# Mutating a minibinder against the bacteriophage CI repressor

Target, the bacteriophage CI repressor from Enterobacterales: MSNILDGLHDRLISELKRVGPLVVSKAAGISRATIYNWMEKGNVPLDKLSLLASAGVDITFVLTGSYVVPEASEYGTVNNADEAEMLAEYRAGDEDARDVARYTLAKAAARKRKAS

Starting binder, 66 residues: SPMKKAIEKIIEIVEQAMRDNGTPEAIKADALRKSLEWAKKNGVALDLATGKLLVSAFTDALLAMQ

Co-folded model of the target and the binder:
Amino acid sequence: MSNILDGLHDRLISELKRVGPLVVSKAAGISRATIYNWMEKGNVPLDKLSLLASAGVDITFVLTGSYVVPEASEYGTVNNADEAEMLAEYRAGDEDARDVARYTLAKAAARKRKAS
Amino acid sequence: SPMKKAIEKIIEIVEQAMRDNGTPEAIKADALRKSLEWAKKNGVALDLATGKLLVSAFTDALLAMQ
């Protein structure tokens, strides 16, 4: 469960937006102002989680992040055919070619971090 | 945050219950009892409904990772 709690606030916001703050407010009997404050500050009291669940918030997703994929957590997966082909070519190349590929991509990634 | 600290403790309790018990039902019962006792002793507001929700979610998630 490493890092699962780091995303808890974002997942709560996502669920409140998906269900709708007005819908949650009516179903749970909680003011809209309180719900918006929770979305802004991430200060939901522990004893309110079951009430949010009854209002349609998927609390299991909020708590556990239900989208954790074991393969992605260790070595990742490819997202499309281009990535699959790139990996096949990387594996088929010699060490010099792999060094050039790694160098080129590392420089590009460093430029993206500086631009932020 | 107080909520994150309480959740971390409940996860720890579930992990111990998984070591101490052989079935999901027994794990959940043991973890729920210990979580409610811990919350009472430490002044944490944790009602039965919330305790069941937390323990079930983490028990199911941790068992799925085995």

The site is mostly helical. On the target, hydrophobic Ile4, Leu5, Leu8, Leu46, Leu49 and Leu63 lie alongside polar Asn43, Asp47, Ser50, Thr60, Thr64 and Ser66. The binder meets them with helix 1, helix 3 and the loop preceding helix 3.

All structures here come from modelling, and their effects on binding are predicted, not measured. Each candidate carries one mutation and is compared with its parent, the best design so far.

## A61K

What happens when lysine replaces Ala61 in the binder's helix 3?

Prediction: A61K is computed to be favorable, and this candidate becomes the parent. Alanine touches only the target's Thr64. Lysine keeps that contact, reaches target Ile4, and hydrogen-bonds to target Ser66 and the Thr64 backbone. Its long hydrocarbon stem and polar tip probably suit this mixed surface.

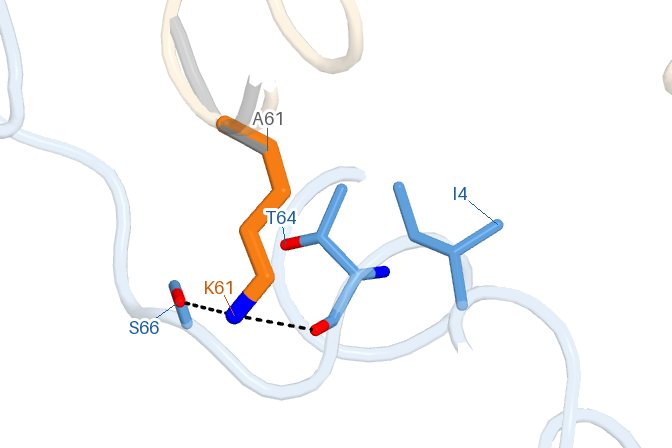
A61K beside target Ile4, Thr64 and Ser66, with the old binder laid onto the new pose, the old side chain gray, the new one orange and target residues blue. Only one of the repeated predictions is pictured each time, with dashes for its possible hydrogen bonds; the text counts only contacts that most of the models share.

## T50S

Does removing a methyl group at position 50 of helix 3 matter?

Prediction: T50S is computed to be strongly favorable and is carried forward. The binder's threonine hydrogen-bonds to the target's Ser50. Serine retains that bond and also bonds to the backbone of target Leu46 and Ser50, perhaps because the smaller side chain fits closer. Elsewhere, binder Met3 leaves target Leu49 for Leu8 and Asn43, forming a backbone hydrogen bond to the latter.

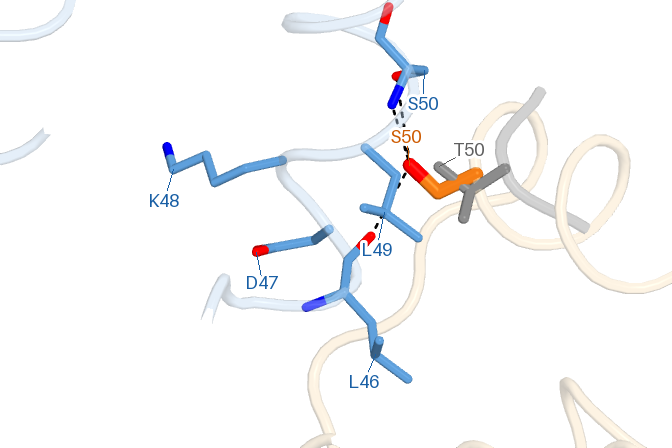
T50S with target residues Leu46 through Ser50.

## A45K

How does lysine fare in place of Ala45 in the binder's loop?

Prediction: The computed effect of A45K is neutral, so the parent stays. Alanine rests against target Asp47, and their backbones share a hydrogen bond. Lysine keeps the contact, loses the bond and forms no salt bridge, despite the opposite charges.

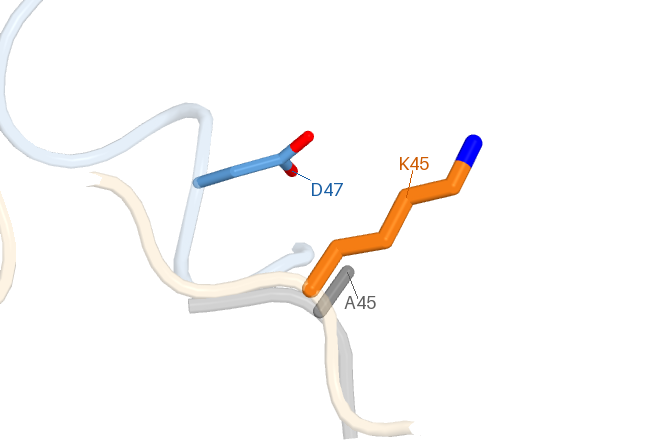
A45K next to target Asp47.

## A45G

What if glycine takes the same loop position?

Prediction: A45G is computed to make little difference and is not kept. The backbone hydrogen bond with target Asp47 survives while the side-chain contact disappears, suggesting that alanine's methyl group contributes little.

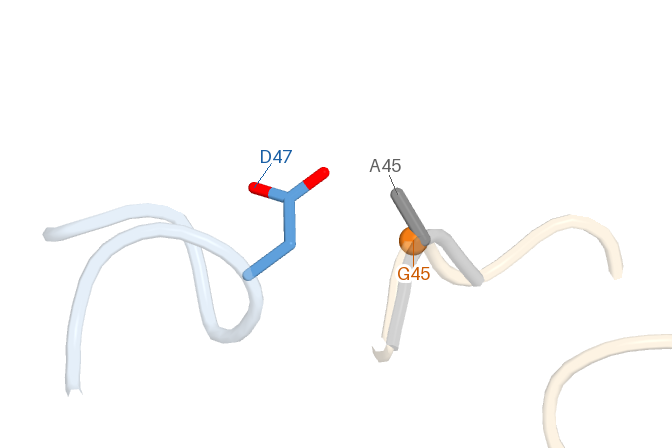
A45G and the target's Asp47.

## L62Y

What does tyrosine do in place of Leu62 on helix 3?

Prediction: The parent stands, as L62Y is computed to be neutral. Leucine only grazes target Ile4, and tyrosine finds no lasting contact. The larger ring apparently has little opportunity to engage the target.

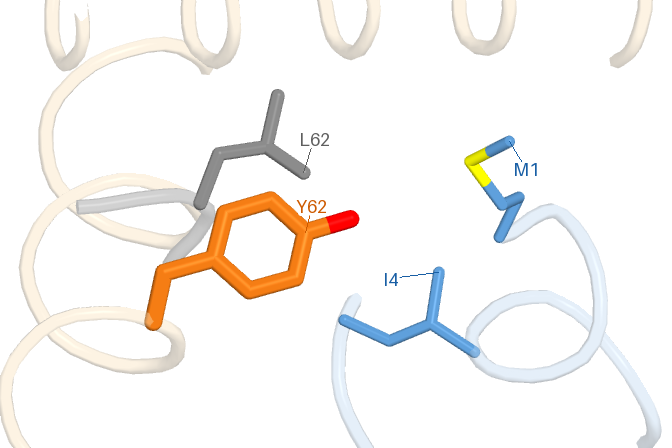
L62Y shown with target Met1 and Ile4.

## I7L

Does exchanging Ile7 in helix 1 for its isomer leucine change anything?

Prediction: Computed to be favorable, I7L joins A61K and T50S in the parent. Isoleucine touches target Leu5 and Leu46, while leucine also reaches Leu8 and Leu63. Moving the branch farther from the backbone seems to fit this hydrophobic cluster better. Binder Leu62 and Met65 also settle against target Ile4, although binder Asp47 loses a hydrogen bond to target Ser50.

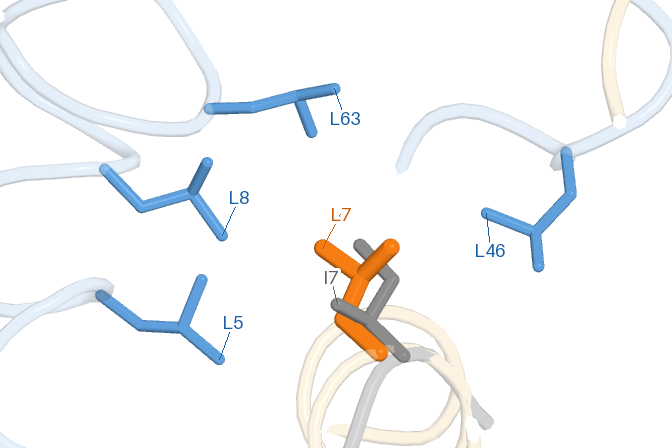
I7L among target Leu5, Leu8, Leu46 and Leu63.

## S50K

What follows when the binder's Ser50 becomes a long, charged lysine?

Prediction: S50K is computed to be strongly unfavorable, so serine stays. The hydrogen bonds to target Leu46 and Ser50 vanish, and lysine lies against target Asp47 instead. Binder Met3 also loses its hold on target Asn43, and binder Leu7 leaves target Leu8. Lysine is probably too long to reproduce serine's close bonding, and a new hydrogen bond from binder Glu15 to target Ser2 does not appear to compensate.

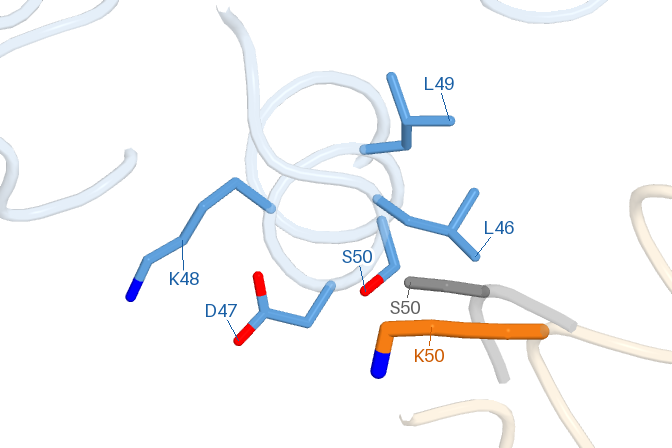
S50K alongside the target's Leu46 through Ser50.

## L54Y

How does tyrosine compare with Leu54 in the binder's helix 3?

Prediction: This mutation is computed to be highly unfavorable and is dropped. Leucine sits against target Leu49 and Leu63. Tyrosine keeps both, adds target Leu46 and Ser50, and hydrogen-bonds to their backbone. However, binder Ala45 loses its backbone bond with target Asp47, and helix 1 loses packing against target Asn43 and Leu8. The bulky ring may disturb the surrounding fit.

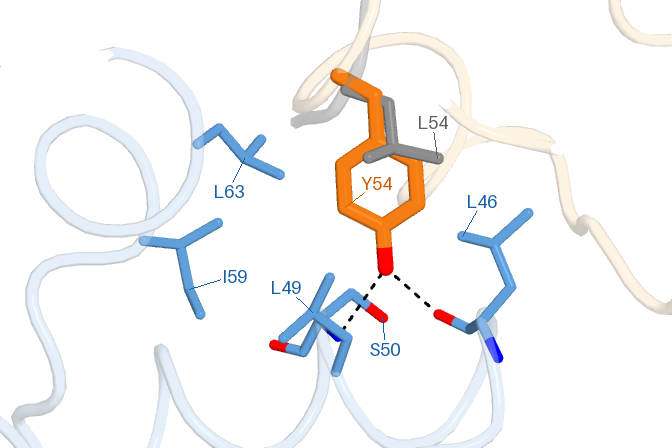
L54Y with target Leu46, Leu49, Ser50, Ile59 and Leu63.

## L54F

What about phenylalanine, the same ring without a hydroxyl, at binder position 54?

Prediction: L54F, too, is computed to be strongly unfavorable, and leucine remains. The ring adds target Leu46 and Ser50 to leucine's contacts, but helix 1 again loses contacts with target Asn43 and Leu8. Since both aromatic residues fare poorly, size or shape is a likelier cause than tyrosine's hydroxyl.

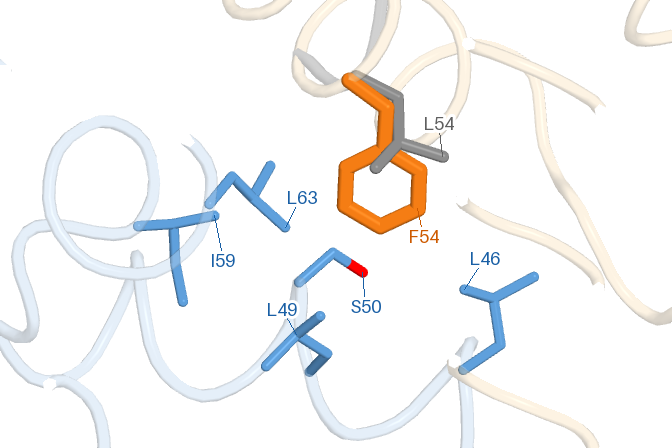
L54F near target Leu46, Leu49, Ser50, Ile59 and Leu63, with the old binder laid onto the new pose.

## A45S

Does adding a hydroxyl to the binder's Ala45 matter?

Prediction: A45S is computed to be neutral, leaving the parent unchanged. Serine preserves alanine's contact and backbone bond with target Asp47 and adds a hydrogen bond to that residue. The new bond may merely replace one with water.

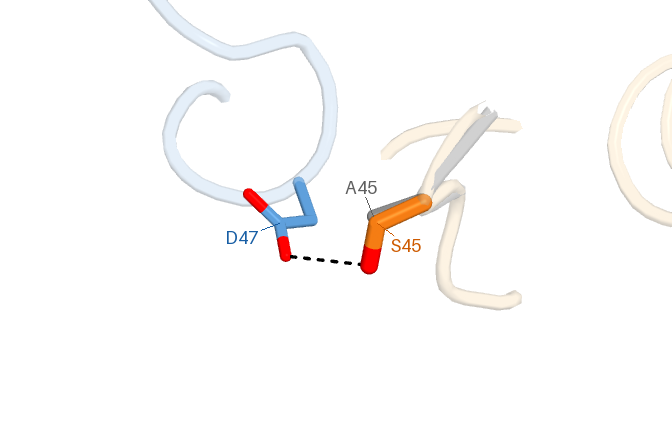
A45S beside target Asp47.

## E8D

What is the effect of shortening Glu8 in helix 1 to aspartate?

Prediction: Neither favorable nor unfavorable by computation, E8D is not adopted. Both acidic side chains only brush target Leu5, so there seems to be little interaction to alter.

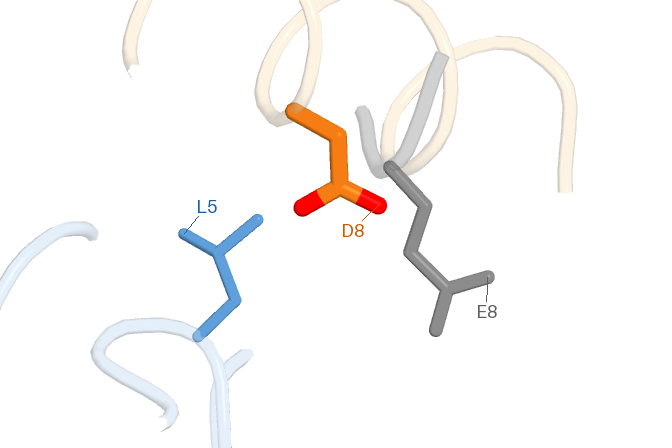
E8D and the target's Leu5.

## L7Q

How does polar glutamine fare in place of the binder's Leu7?

Prediction: L7Q is computed to be unfavorable by a wide margin, so the parent keeps leucine. Glutamine still meets target Leu5 and Leu46 but loses Leu8 and Leu63. Burying an amide among leucines without a bonding partner is probably costly. Among other shifts, binder Lys4 leaves target Leu5, and binder Met3 loses its backbone bond to target Asn43.

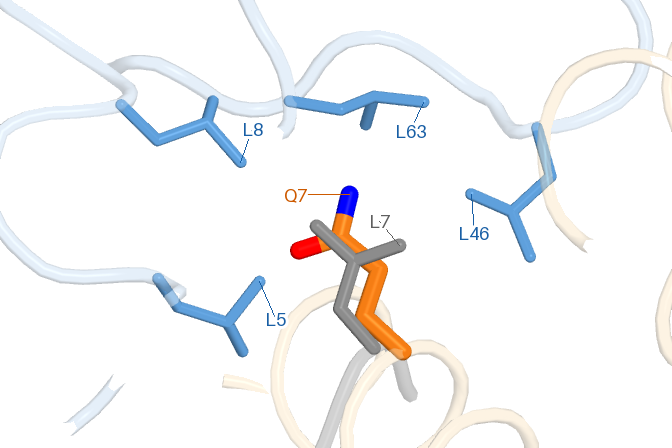
L7Q among target Leu5, Leu8, Leu46 and Leu63.

## K61S

What happens with serine in place of the binder's Lys61?

Prediction: The change is computed to be unfavorable, and lysine is retained. Serine touches target Thr64 but gives up the contact with target Ile4 and the hydrogen bond to Ser66. It resembles the original alanine, suggesting that polarity without reach is insufficient here.

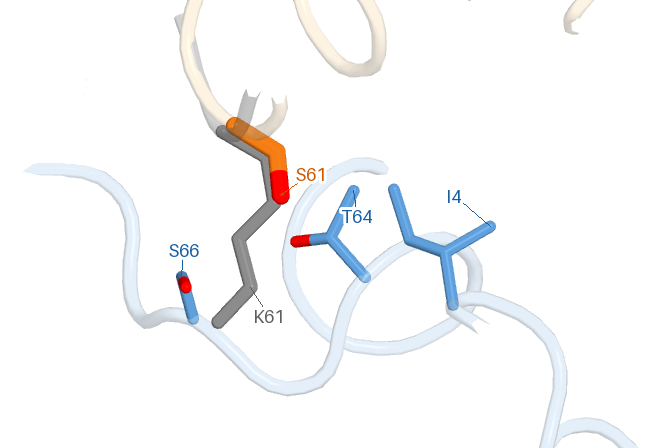
K61S with target Ile4, Thr64 and Ser66.

## L53H

How does histidine compare with Leu53 on helix 3?

Prediction: Computed to be unfavorable, L53H is set aside. Leucine leans on target Ser50, and histidine touches both that residue and target Ala53. No contact is lost, so the contacts do not explain this result.

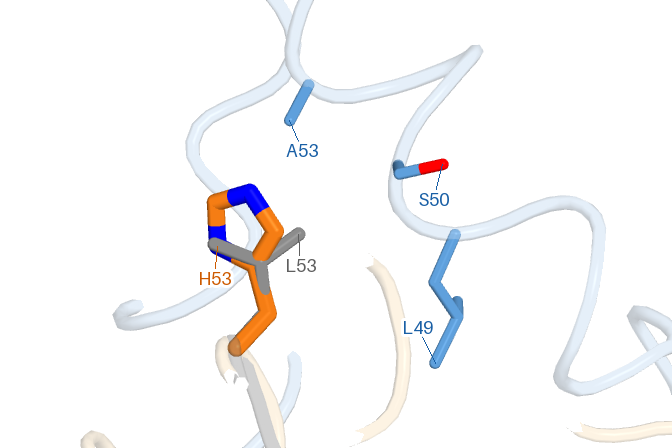
L53H near target Leu49, Ser50 and Ala53.

## E12F

What if the acidic Glu12 in helix 1 becomes phenylalanine?

Prediction: E12F is computed to have essentially no effect, and the parent stays. Glutamate just skims target Met1, while phenylalanine makes no persistent contact. This position probably lies too far out for added hydrophobicity to count.

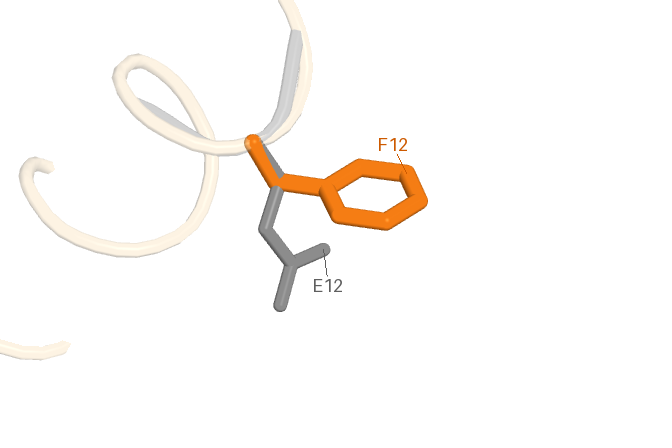
E12F with the old binder laid onto the new pose and no target residue close enough to draw.

## D47N

Does removing the charge from Asp47 in the binder's loop matter?

Prediction: D47N is computed to be neutral and is not carried forward. The binder's aspartate touches the target's own Asp47. Asparagine keeps that contact and bonds to the same residue's backbone, as binder Ser50 now does too. Relieving like charges and adding bonds might be expected to help, so the contacts leave this outcome unexplained.

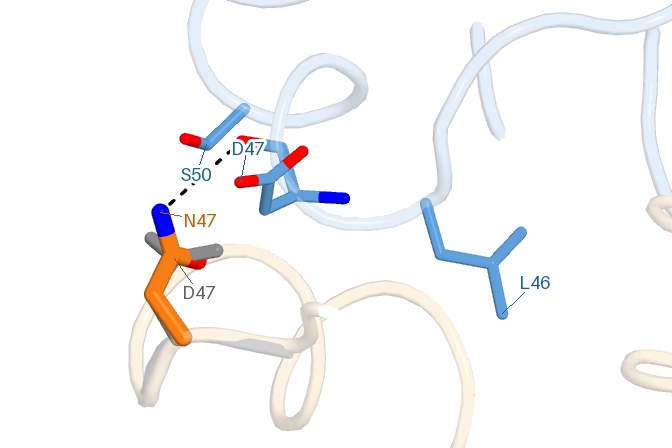
D47N with target Leu46, Asp47 and Ser50.

## S50Y

What does tyrosine, which carries its hydroxyl on a ring, do at binder position 50?

Prediction: Serine stays, because S50Y is computed to be strongly unfavorable. Tyrosine lies against target Leu46 and Ser50 and still bonds to the Leu46 backbone, but the hydrogen bonds to target Ser50 are gone. As with lysine, helix 1 loses contacts with target Asn43 and Leu8. Threonine, lysine and tyrosine are all larger than serine, which suggests that space is tight.

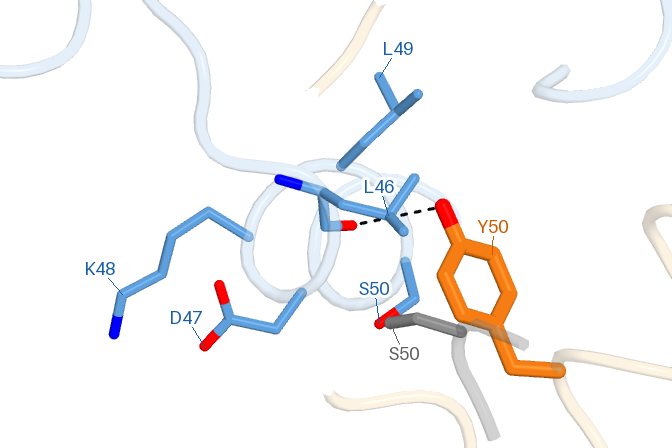
S50Y beside target residues Leu46 through Ser50.

## A61K, T50S and I7L together

The best design of the series carries these three mutations and is computed to be far more favorable than the starting binder. Its interface is modelled with confidence.

Final sequence: SPMKKALEKIIEIVEQAMRDNGTPEAIKADALRKSLEWAKKNGVALDLASGKLLVSAFTDKLLAMQ

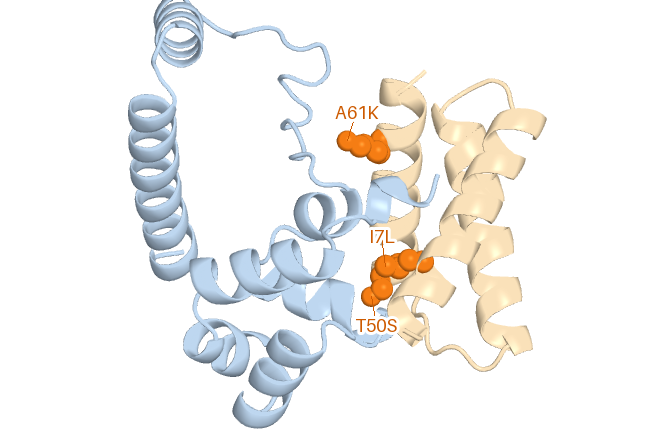
The whole final complex, with the target pale blue, the binder pale orange and the side chains that differ from the start as orange spheres.

## What this target wants from a binder

The predictions favor a hydrophobic core of well-fitted leucines: binder Leu7 against target Leu5, Leu8, Leu46 and Leu63, and binder Leu54 against target Leu49 and Leu63. Leucine is also preferred to histidine at binder position 53. Binder Met3 and Phe58 make broad contacts in the model, though neither is varied here.

Beside this core, the predictions favor a small serine at binder position 50, bonding to the target's backbone and Ser50, and a long lysine at 61, reaching target Ile4 and Ser66. Binder positions 8, 12, 45, 47 and 62 are indifferent to the mutations tried.

For predicted binding, the binder residues to avoid are larger side chains at 50, aromatic rings at 54, polar glutamine or beta-branched isoleucine at 7, and short side chains at 61. Extra contacts alone are a poor guide, especially when others are lost across the interface.